Reshaping a nanobody against a Lactobacillaceae nitrate reductase

The surface this nanobody covered was mostly helical, with a stretch of loop along one side. It mixed hydrophobic patches, rich in aromatic and branched side chains, with a scattering of acidic residues. It belonged to a nitrate reductase from Lactobacillaceae, or possibly just one domain of that protein.

Target sequence: MINIEKLNSLKGGFIYLSKMIDYPTQDILNPDFLDDFKKNYPNTPHKDELTEIITAMQAYTLEDIKTHYVSLFELNNRYTLYMTYYKMTDSRERGQVLAKLKMLYEMFGVQIEGTELSDYLPLMLEFLTFSDWKDDYRQQDLKLLFSVIEDGTFNLLEKSEEESDDLYFRTISIIRAELRSCVEQPEVKQPKMTQTGGE

Starting nanobody, 120 residues: QVQLQESGGGLVQPGGSLRLSCAASGLTSNFVRMSWYRQAPGKERELVATTAASVSLIQYADSVKGRFTISRDNAKNTVSLQMNSLKPEDTAVYYCNLKNFGGGGPSEYWGQGTQVTVSS

The two are predicted to dock like this:
């Protein structure tokens, strides 16, 4: 069950996360981006680390950060920002999920212009900011999008363990954490605490 | 404070074209959703077209697809609506709308509207 109030509190933040992991343009390097982020990103536990990441990205030239992005997500087959790729290697199964995501976007008032696939993580995050899901009775259908992102980011982050300090993978880890904060967990009793120690 | 100023409305013959423009000022966020709505006499206000900060996500009402094109100039914070092949049914007051998602929740702003009349 998605906590819609929590998700709505993050709504204005998803576009910043999207821009941080999308193909780099001069916009991410513009000081105005960092200033706008500080003003408008919600006060989550991750905001300070995201500020650090953006600041570090802005120390690169546009050419160097583009080269790095391409080396991570385009020139090897280990990492991708297409979230259905890791678990759904059957082209028929992936096609069905991509179509369902596209229908989900249209359900909430937006459609993809151009040729981008519906499981592209930056696009999925942009959808969360700009679409009209908050007051729609079908809002729990967002579970499909959450499931696709959860599965994709889990696999990506497992494969990237040796490169976990990379600015992109730190950002993706935060994206996963922010979205997981919006999923209601079954009530869990306090962990067993050995106040006297174990015997 | 956010302010929206529409321009470009007027009287045009069926089959003609108009270009509406909406300039936004006082924005508190770089990433806003801008839309055009219209309201004909005796009808409810309806969405015409929407664009976001990215060109990837866009929406048109079915009645205007292929005839209207929404475009955005982020440097000027201006959204435009190119209206071609106009029909009498397009006669309405056209409103610019802006949704701001920063600062702890969405804020919505409306322009005062511009009249479009399609008549021979």
């Amino acid at each position: 069950m998605i906590n819609i109030e929590k998700l709505n509190s993050l709504k204005g933040g998803f576009i910043y996360l999207s821009k941080m992991i999308d193909y780099p343009t001069q916009d991410i390097l513009n000081p105005d981006f960092l200033d706008d982020f500080k003003k408008n990103y919600p006060n989550t536990p991750h905001k300070d680390e995201l500020t650090e990441i953006i600041t570090a990205m802005q120390a690169y030239t546009l050419e160097d950060i583009k080269t790095h992005y391409v080396s991570l997500f385009e020139l090897n087959n280990r990492y991708t920002l297409y979230m259905t790729y890791y678990k759904m290697t059957d082209s028929r199964e992936r096609g069905q999920v991509l179509a369902k995501l596209k229908m989900l976007y249209e359900m909430f008032g937006v459609q993809i212009e151009g040729t981008e696939l519906s499981d592209y993580l930056p696009l999925m995050l942009e959808f969360l900011t700009f679409s009209d899901w908050k007051d729609d009775y079908r809002q729990q259908d967002l579970k499909l999008l959450f499931s696709v992102i959860e599965d994709g980011t889990f696999n990506l982050l497992e494969k990237s363990e040796e490169e976990s300090d990379d600015l992109y993978f730190r950002t993706i880890s935060i994206i996963r954490a922010e979205l997981r904060s919006c999923v209601e967990q079954p009530e869990v009793k306090q962990p067993k605490m050995t106040q006297t120690g174990g015997e | 404070q956010v302010q929206l100023q529409e321009s470009g409305g007027g009287l045009v013959q069926p089959g003609g074209s108009l270009r509406l423009s909406c300039a936004a000022s006082g924005l508190t966020s770089n990433f806003v959703r801008m839309s055009w709505y219209r309201q004909a006499p005796g009808k409810e206000r309806e969405l015409v077209a929407t664009t976001a900060a990215s060109v990837s996500l866009i929406q048109y009402a079915d009645s205007v697809k292929g005839r209207f094109t929404i475009s955005r100039d982020n440097a000027k914070n201006t959204v435009s609506l190119q209206m071609n092949s106009l029909k009498p049914e397009d006669t309405a007051v056209y409103y610019c709308n802006l949704k701001n998602f920063g600062g702890g929740g969405p804020s919505e702003y409306w322009g005062q509207g511009t009249q479009v009349t399609v008549s021979s």

Residues are numbered sequentially along each chain, without an antibody numbering scheme. Every structure and binding effect here was predicted from computer models, and none was measured.

At the start, the binder's CDR1 set F31 against target I15, Y16, K19 and F33. CDR2 rested L57 on target V110, L123, E126 and F127 and made backbone hydrogen bonds to Q111 and E113. CDR3 added F101, near target T129 and F130. Each trial made one or more swaps in the parent sequence, meaning the best design up to that point, and was compared with it.

Trial 1. Swapping in N30K/R33M was predicted to make a much weaker binder. In the parent, N30 of CDR1 hydrogen-bonded to target D32 and, through its backbone, to D36. Binder R33 formed a salt bridge with target D132 and a hydrogen bond to the backbone of F130. The variant could not be placed reliably on the target, so its contacts were unknown. Methionine can reproduce neither of those arginine interactions, which may have mattered, but the lysine could also have been responsible. The parent sequence stayed.

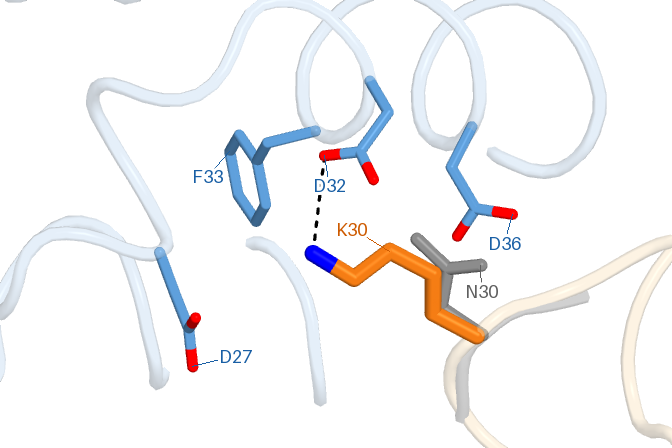
N30K beside target D27, D32, F33 and D36, with the old side chain in gray, the new one in orange and target residues in blue. Here and below, any dashes link polar atoms that lie close in one sampled model; a bond that most other predictions lack is treated as absent in the text.

Trial 2. The predicted interaction between the target and the S56R variant benefited. The serine in CDR2 had contributed only a backbone hydrogen bond to target E113. Arginine kept it, formed salt bridges with target D22 and E126, and lay against Y120 and L123. The site seemed to suit the whole side chain, offering hydrophobic surface for its long stem and carboxylates for its charged tip. S56R became part of the parent sequence.

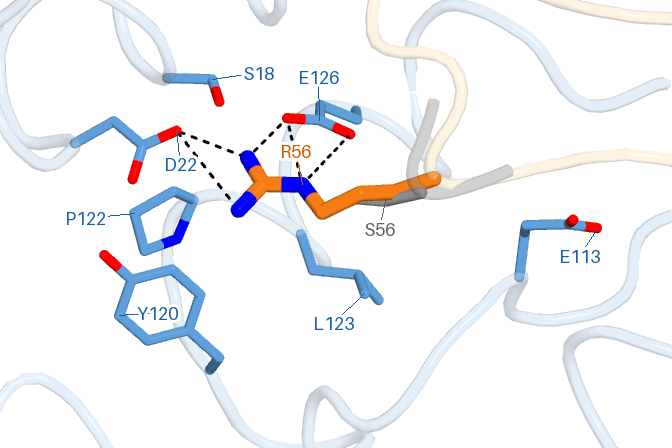
S56R among target D22, E113, Y120, L123 and E126.

Trial 3. The N30S variant probably bound less strongly, according to the model. Asparagine at this CDR1 position had hydrogen-bonded to target D32 and D36, whereas serine only grazed D36. Serine can donate a hydrogen bond too, but it is shorter and likely could not span the gap to D32. The parent kept N30.

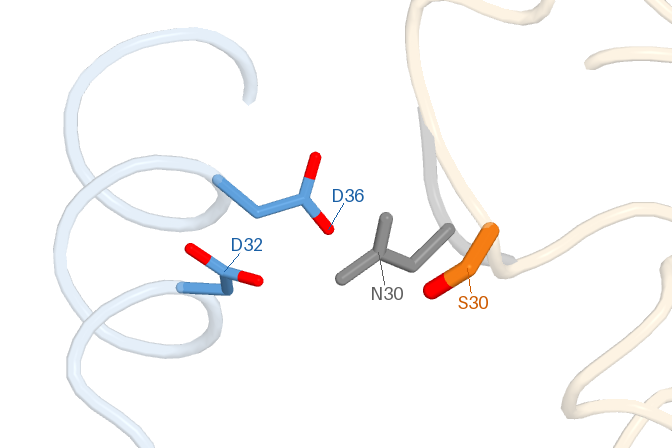
N30S next to target D32 and D36.

Trial 4. When S29T/L57D was modeled, the complex with the target was greatly destabilized. Binder S29 had made only glancing contact, but L57 sat in a largely hydrophobic patch formed by target V110, I112, L123, E126 and F127. No trustworthy binding arrangement emerged for the variant. Aspartate there would put a negative charge among greasy side chains and beside E126, making L57D the likelier cause, though neither swap was tested alone. Both were dropped.

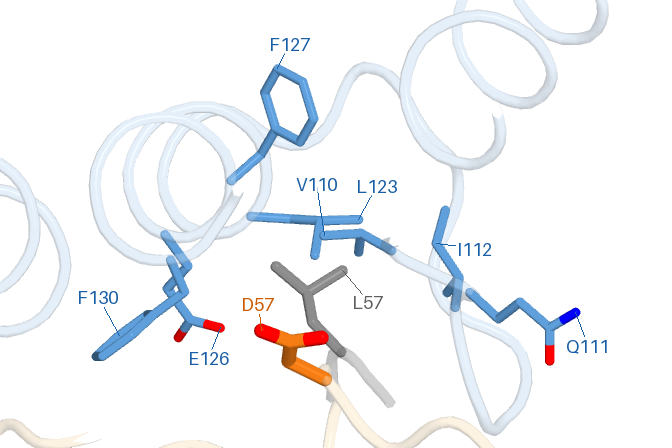
L57D in the patch around target V110, I112, L123, E126 and F127.

Trial 5. With N30H/R56K swapped in, the binder ended up far weaker in the prediction. Histidine merely brushed target D32 and D36, without asparagine's hydrogen bonds. Lysine retained the backbone bond to target E113 but lost the salt bridges to D22 and E126 and the contact with Y120 and L123. Binder G103 also lost a backbone hydrogen bond to target N40. The swaps' separate costs were unknown, but in this model a positive charge alone did not reproduce the contacts of arginine's broad, flat tip. The parent was unchanged.

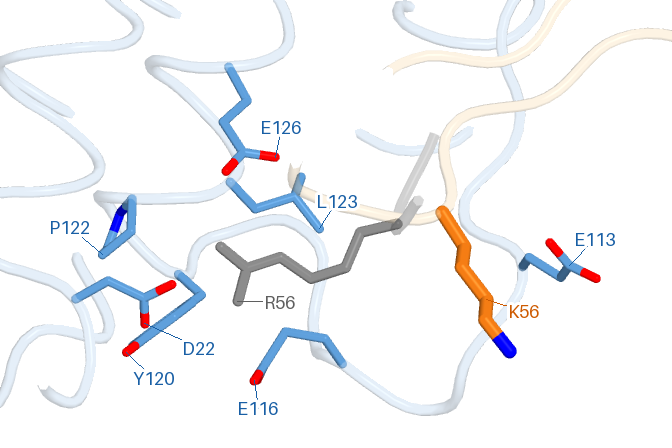
R56K near target D22, E113, Y120, L123 and E126.

Trial 6. The modeled interaction between the target and the T28S/S29N variant suffered badly. Binder T28 had made a backbone hydrogen bond to target N40, while S29 lightly touched Y16, D36 and N40. Both replacements only skimmed D36, and neighboring N30 lost its hold on target D32 and D36. Since backbone bonds and an unedited residue were affected, these modest swaps may have shifted CDR1 as a whole. Neither was carried forward.

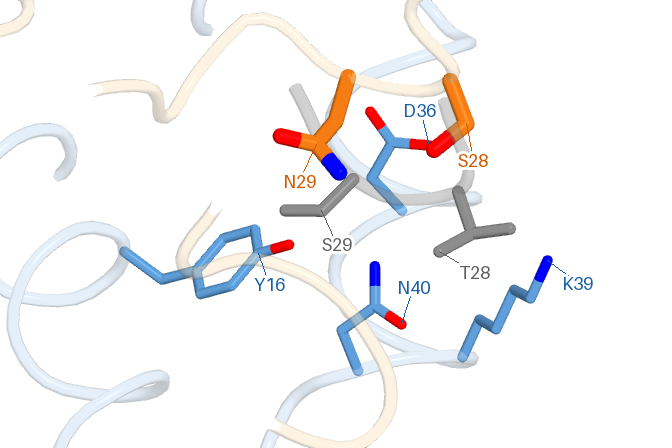
T28S/S29N facing target Y16, D36, K39 and N40.

Trial 7. The I58T variant was expected to bind less strongly. Isoleucine in CDR2 made a backbone hydrogen bond with target Q111 and leaned on E113. Threonine preserved these contacts and added a hydrogen bond to E113, while binder G103 rearranged its bonding to target N40. The contacts did not explain the decline. One possibility is that an exposed hydrogen bond, competing with water, was worth less than isoleucine's hydrophobic bulk. I58 stayed.

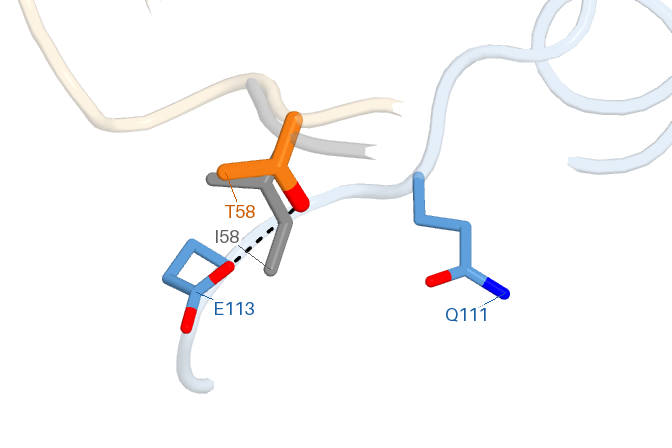
I58T alongside target Q111 and E113.

Trial 8. When N100Y was modeled, the complex was destabilized. Neither asparagine nor tyrosine at this CDR3 position made persistent contact with the target. The visible change lay in CDR1, where N30 lost its hydrogen bond to target D32. The effect was presumably indirect, and the swap was not kept.

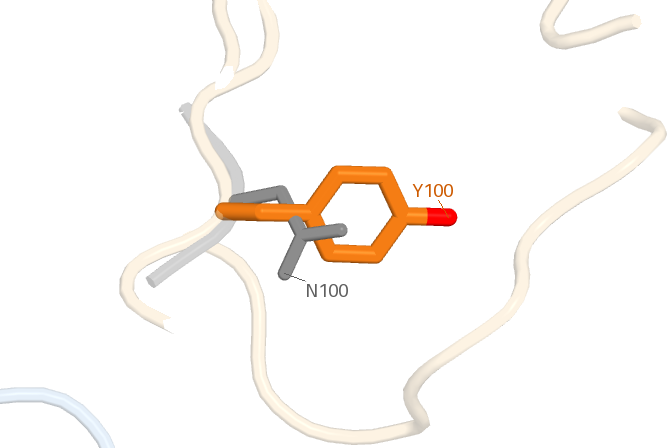
N100Y, with no target residue close enough to be drawn.

Trial 9. Swapping in I58T/G103L left the binder weaker, as computed. Threonine again kept the backbone bond to target Q111 and the contact with E113, this time without the added hydrogen bond. In CDR3, leucine traded glycine's backbone bond to target N40 for side-chain contact with N40 and P42, and binder N30 lost its bond to D32. I58T had already been unfavorable alone, so leucine's own effect was unclear, except that it did not rescue the variant. The parent sequence stood.

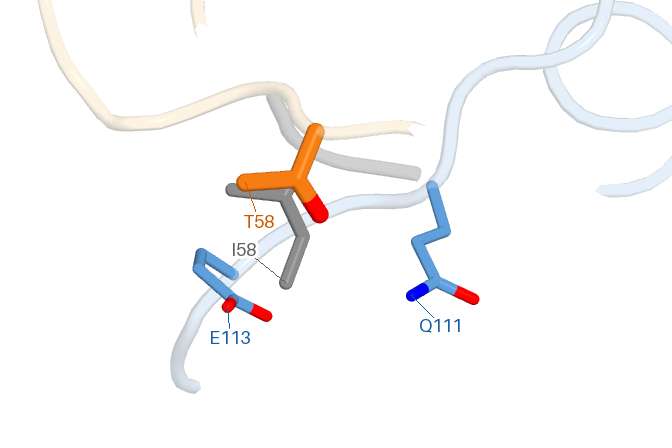
I58T beside target Q111 and E113.

Trial 10. The interaction between the target and the A52S/A53P variant was predicted to benefit. The CDR2 alanines had touched only target F130, A53 very lightly. S52 kept that contact and hydrogen-bonded to target E126, while P53 reached I15. Nearby, binder T50 met F130, the backbone of S54 bonded to E126, and R56 gained contact with E116. Proline may have stiffened the loop in a useful shape while serine supplied a donor for the glutamate, but neither was tried separately. The gain came even though CDR1 gave up hydrogen bonds from T28 to target N40 and from N30 to D32 and D36. Both swaps joined the parent sequence.

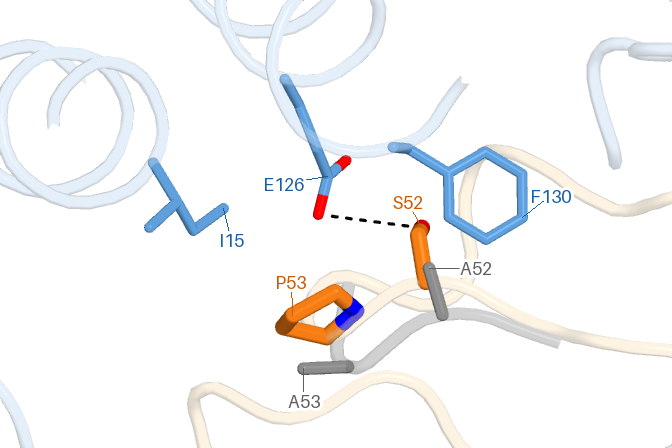
A52S/A53P against target I15, E126 and F130.

Trial 11. The F31L variant probably bound more strongly, going by the prediction. Phenylalanine in CDR1 had contacted target I15, Y16, K19 and F33. Leucine held on to I15, Y16 and F33 but let go of K19, and binder N30 found a new hydrogen bond to target D27. A smaller hydrophobic side chain may have let the loop settle more comfortably while still covering the patch. F31L was carried forward.

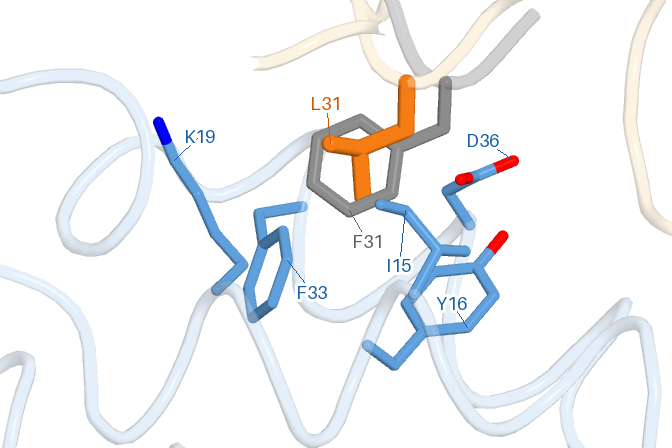
F31L against target I15, Y16, K19 and F33.

Trial 12. When L31V/I58L was modeled, the complex was strongly destabilized. Valine still touched target I15 and Y16 but no longer reached F33. L58 kept the backbone bond to target Q111 and contact with E113, yet lost isoleucine's close fit against Q111. Elsewhere in the binder, N30 lost target D27, T50 lost F130, P53 moved from I15 to F130, and F101 picked up K11. Valine may have been too short for its patch, although the altered branching at position 58 could have contributed. Neither swap was retained.

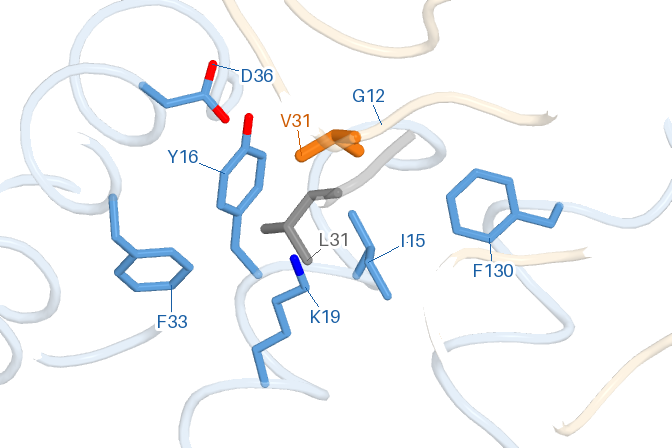
L31V near target I15, Y16, K19 and F33.

Trial 13. Swapping in L31M/S54R gave a much weaker predicted binder. Methionine covered the same target residues as leucine, plus K19. In CDR2, arginine gave up serine's hydrogen bonds to target E126 and formed a salt bridge with D22, which brought its charge close to the positive K19. Binder R56 gained a salt bridge to E126 but lost E116, and the contacts of N30 with D27 and T50 with F130 disappeared. Charge repulsion and the loss of serine's bonds were plausible causes, though methionine could not be cleared. The parent sequence remained.

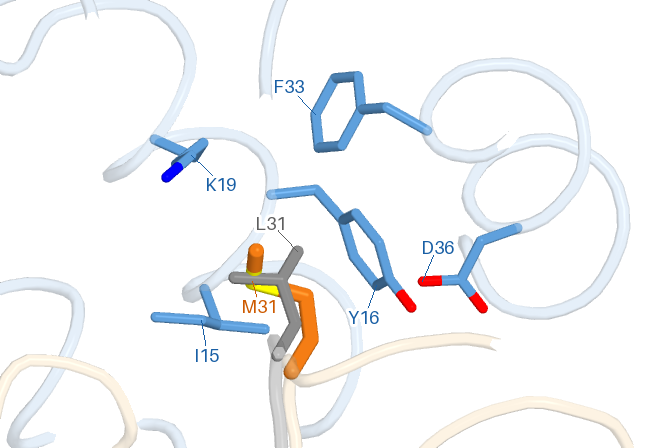
L31M among target I15, Y16, K19 and F33.

Trial 14. The computed interaction between the target and the N100Y variant was essentially unaffected. As in trial 8, neither residue at this CDR3 position engaged the target steadily. This parent, however, no longer had the bond from binder N30 to target D32 that was lost in that trial, which might explain the different outcome. With no clear gain, N100 stayed.

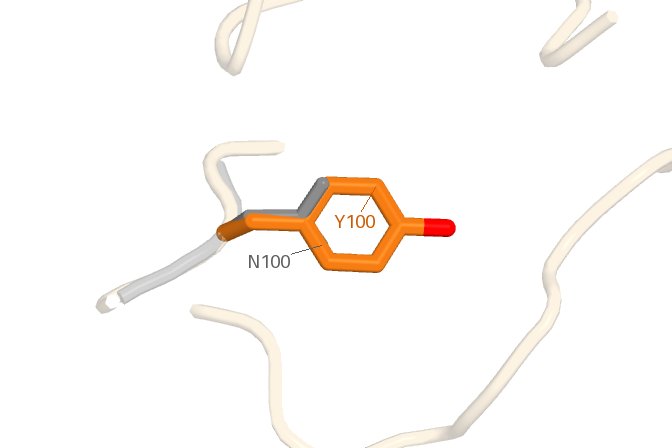
N100Y, with no target residue near enough to appear.

Trial 15. The T28I variant was expected to bind about as strongly as its parent. Threonine in CDR1 now only grazed target D32, and isoleucine rested against it more fully. A hydrophobic side chain presumably had little to gain from an aspartate at the edge of the interface. The swap was not adopted.

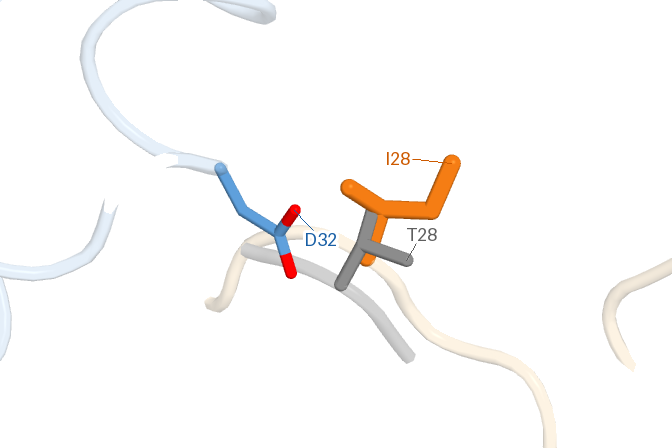
T28I next to target D32.

The best design overall came from trial 11. It carried F31L/A52S/A53P/S56R and was predicted to bind far better than the starting nanobody, with a confidently modeled interface.

Final sequence: QVQLQESGGGLVQPGGSLRLSCAASGLTSNLVRMSWYRQAPGKERELVATTSPSVRLIQYADSVKGRFTISRDNAKNTVSLQMNSLKPEDTAVYYCNLKNFGGGGPSEYWGQGTQVTVSS

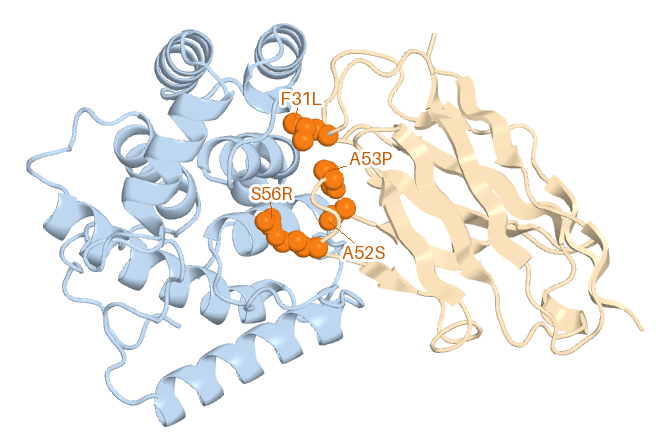
The whole final complex, with the target in pale blue, the binder in pale orange and side chains that differ from the start as orange spheres.

For this target, the predictions favored an interface built around CDR2. They favored arginine at binder position 56, reaching target D22 and lying along Y120 and L123, and hydrophobic L57 in the patch around V110, I112, L123 and F127. Small hydrogen-bond donors at 52 and 54 suited target E126, with proline between them touching I15. Isoleucine was preferred at 58, where the binder's backbone paired with the target loop. In CDR1, leucine at 31 fitted target I15, Y16 and F33, asparagine at 30 supplied a bond to a nearby aspartate, and R33 held F130. CDR3 contributed F101 against target I15 and T129, and glycine backbones at 103 and 104 bonded to N40.

The predictions argued against serine at binder position 30 and threonine at 58, and showed no benefit from isoleucine at 28 or tyrosine at 100. Less certainly, because these came in paired swaps, they discouraged an acid at 57, lysine at 56, valine at 31, losing R33, and placing a positive charge at 54 beside target K19.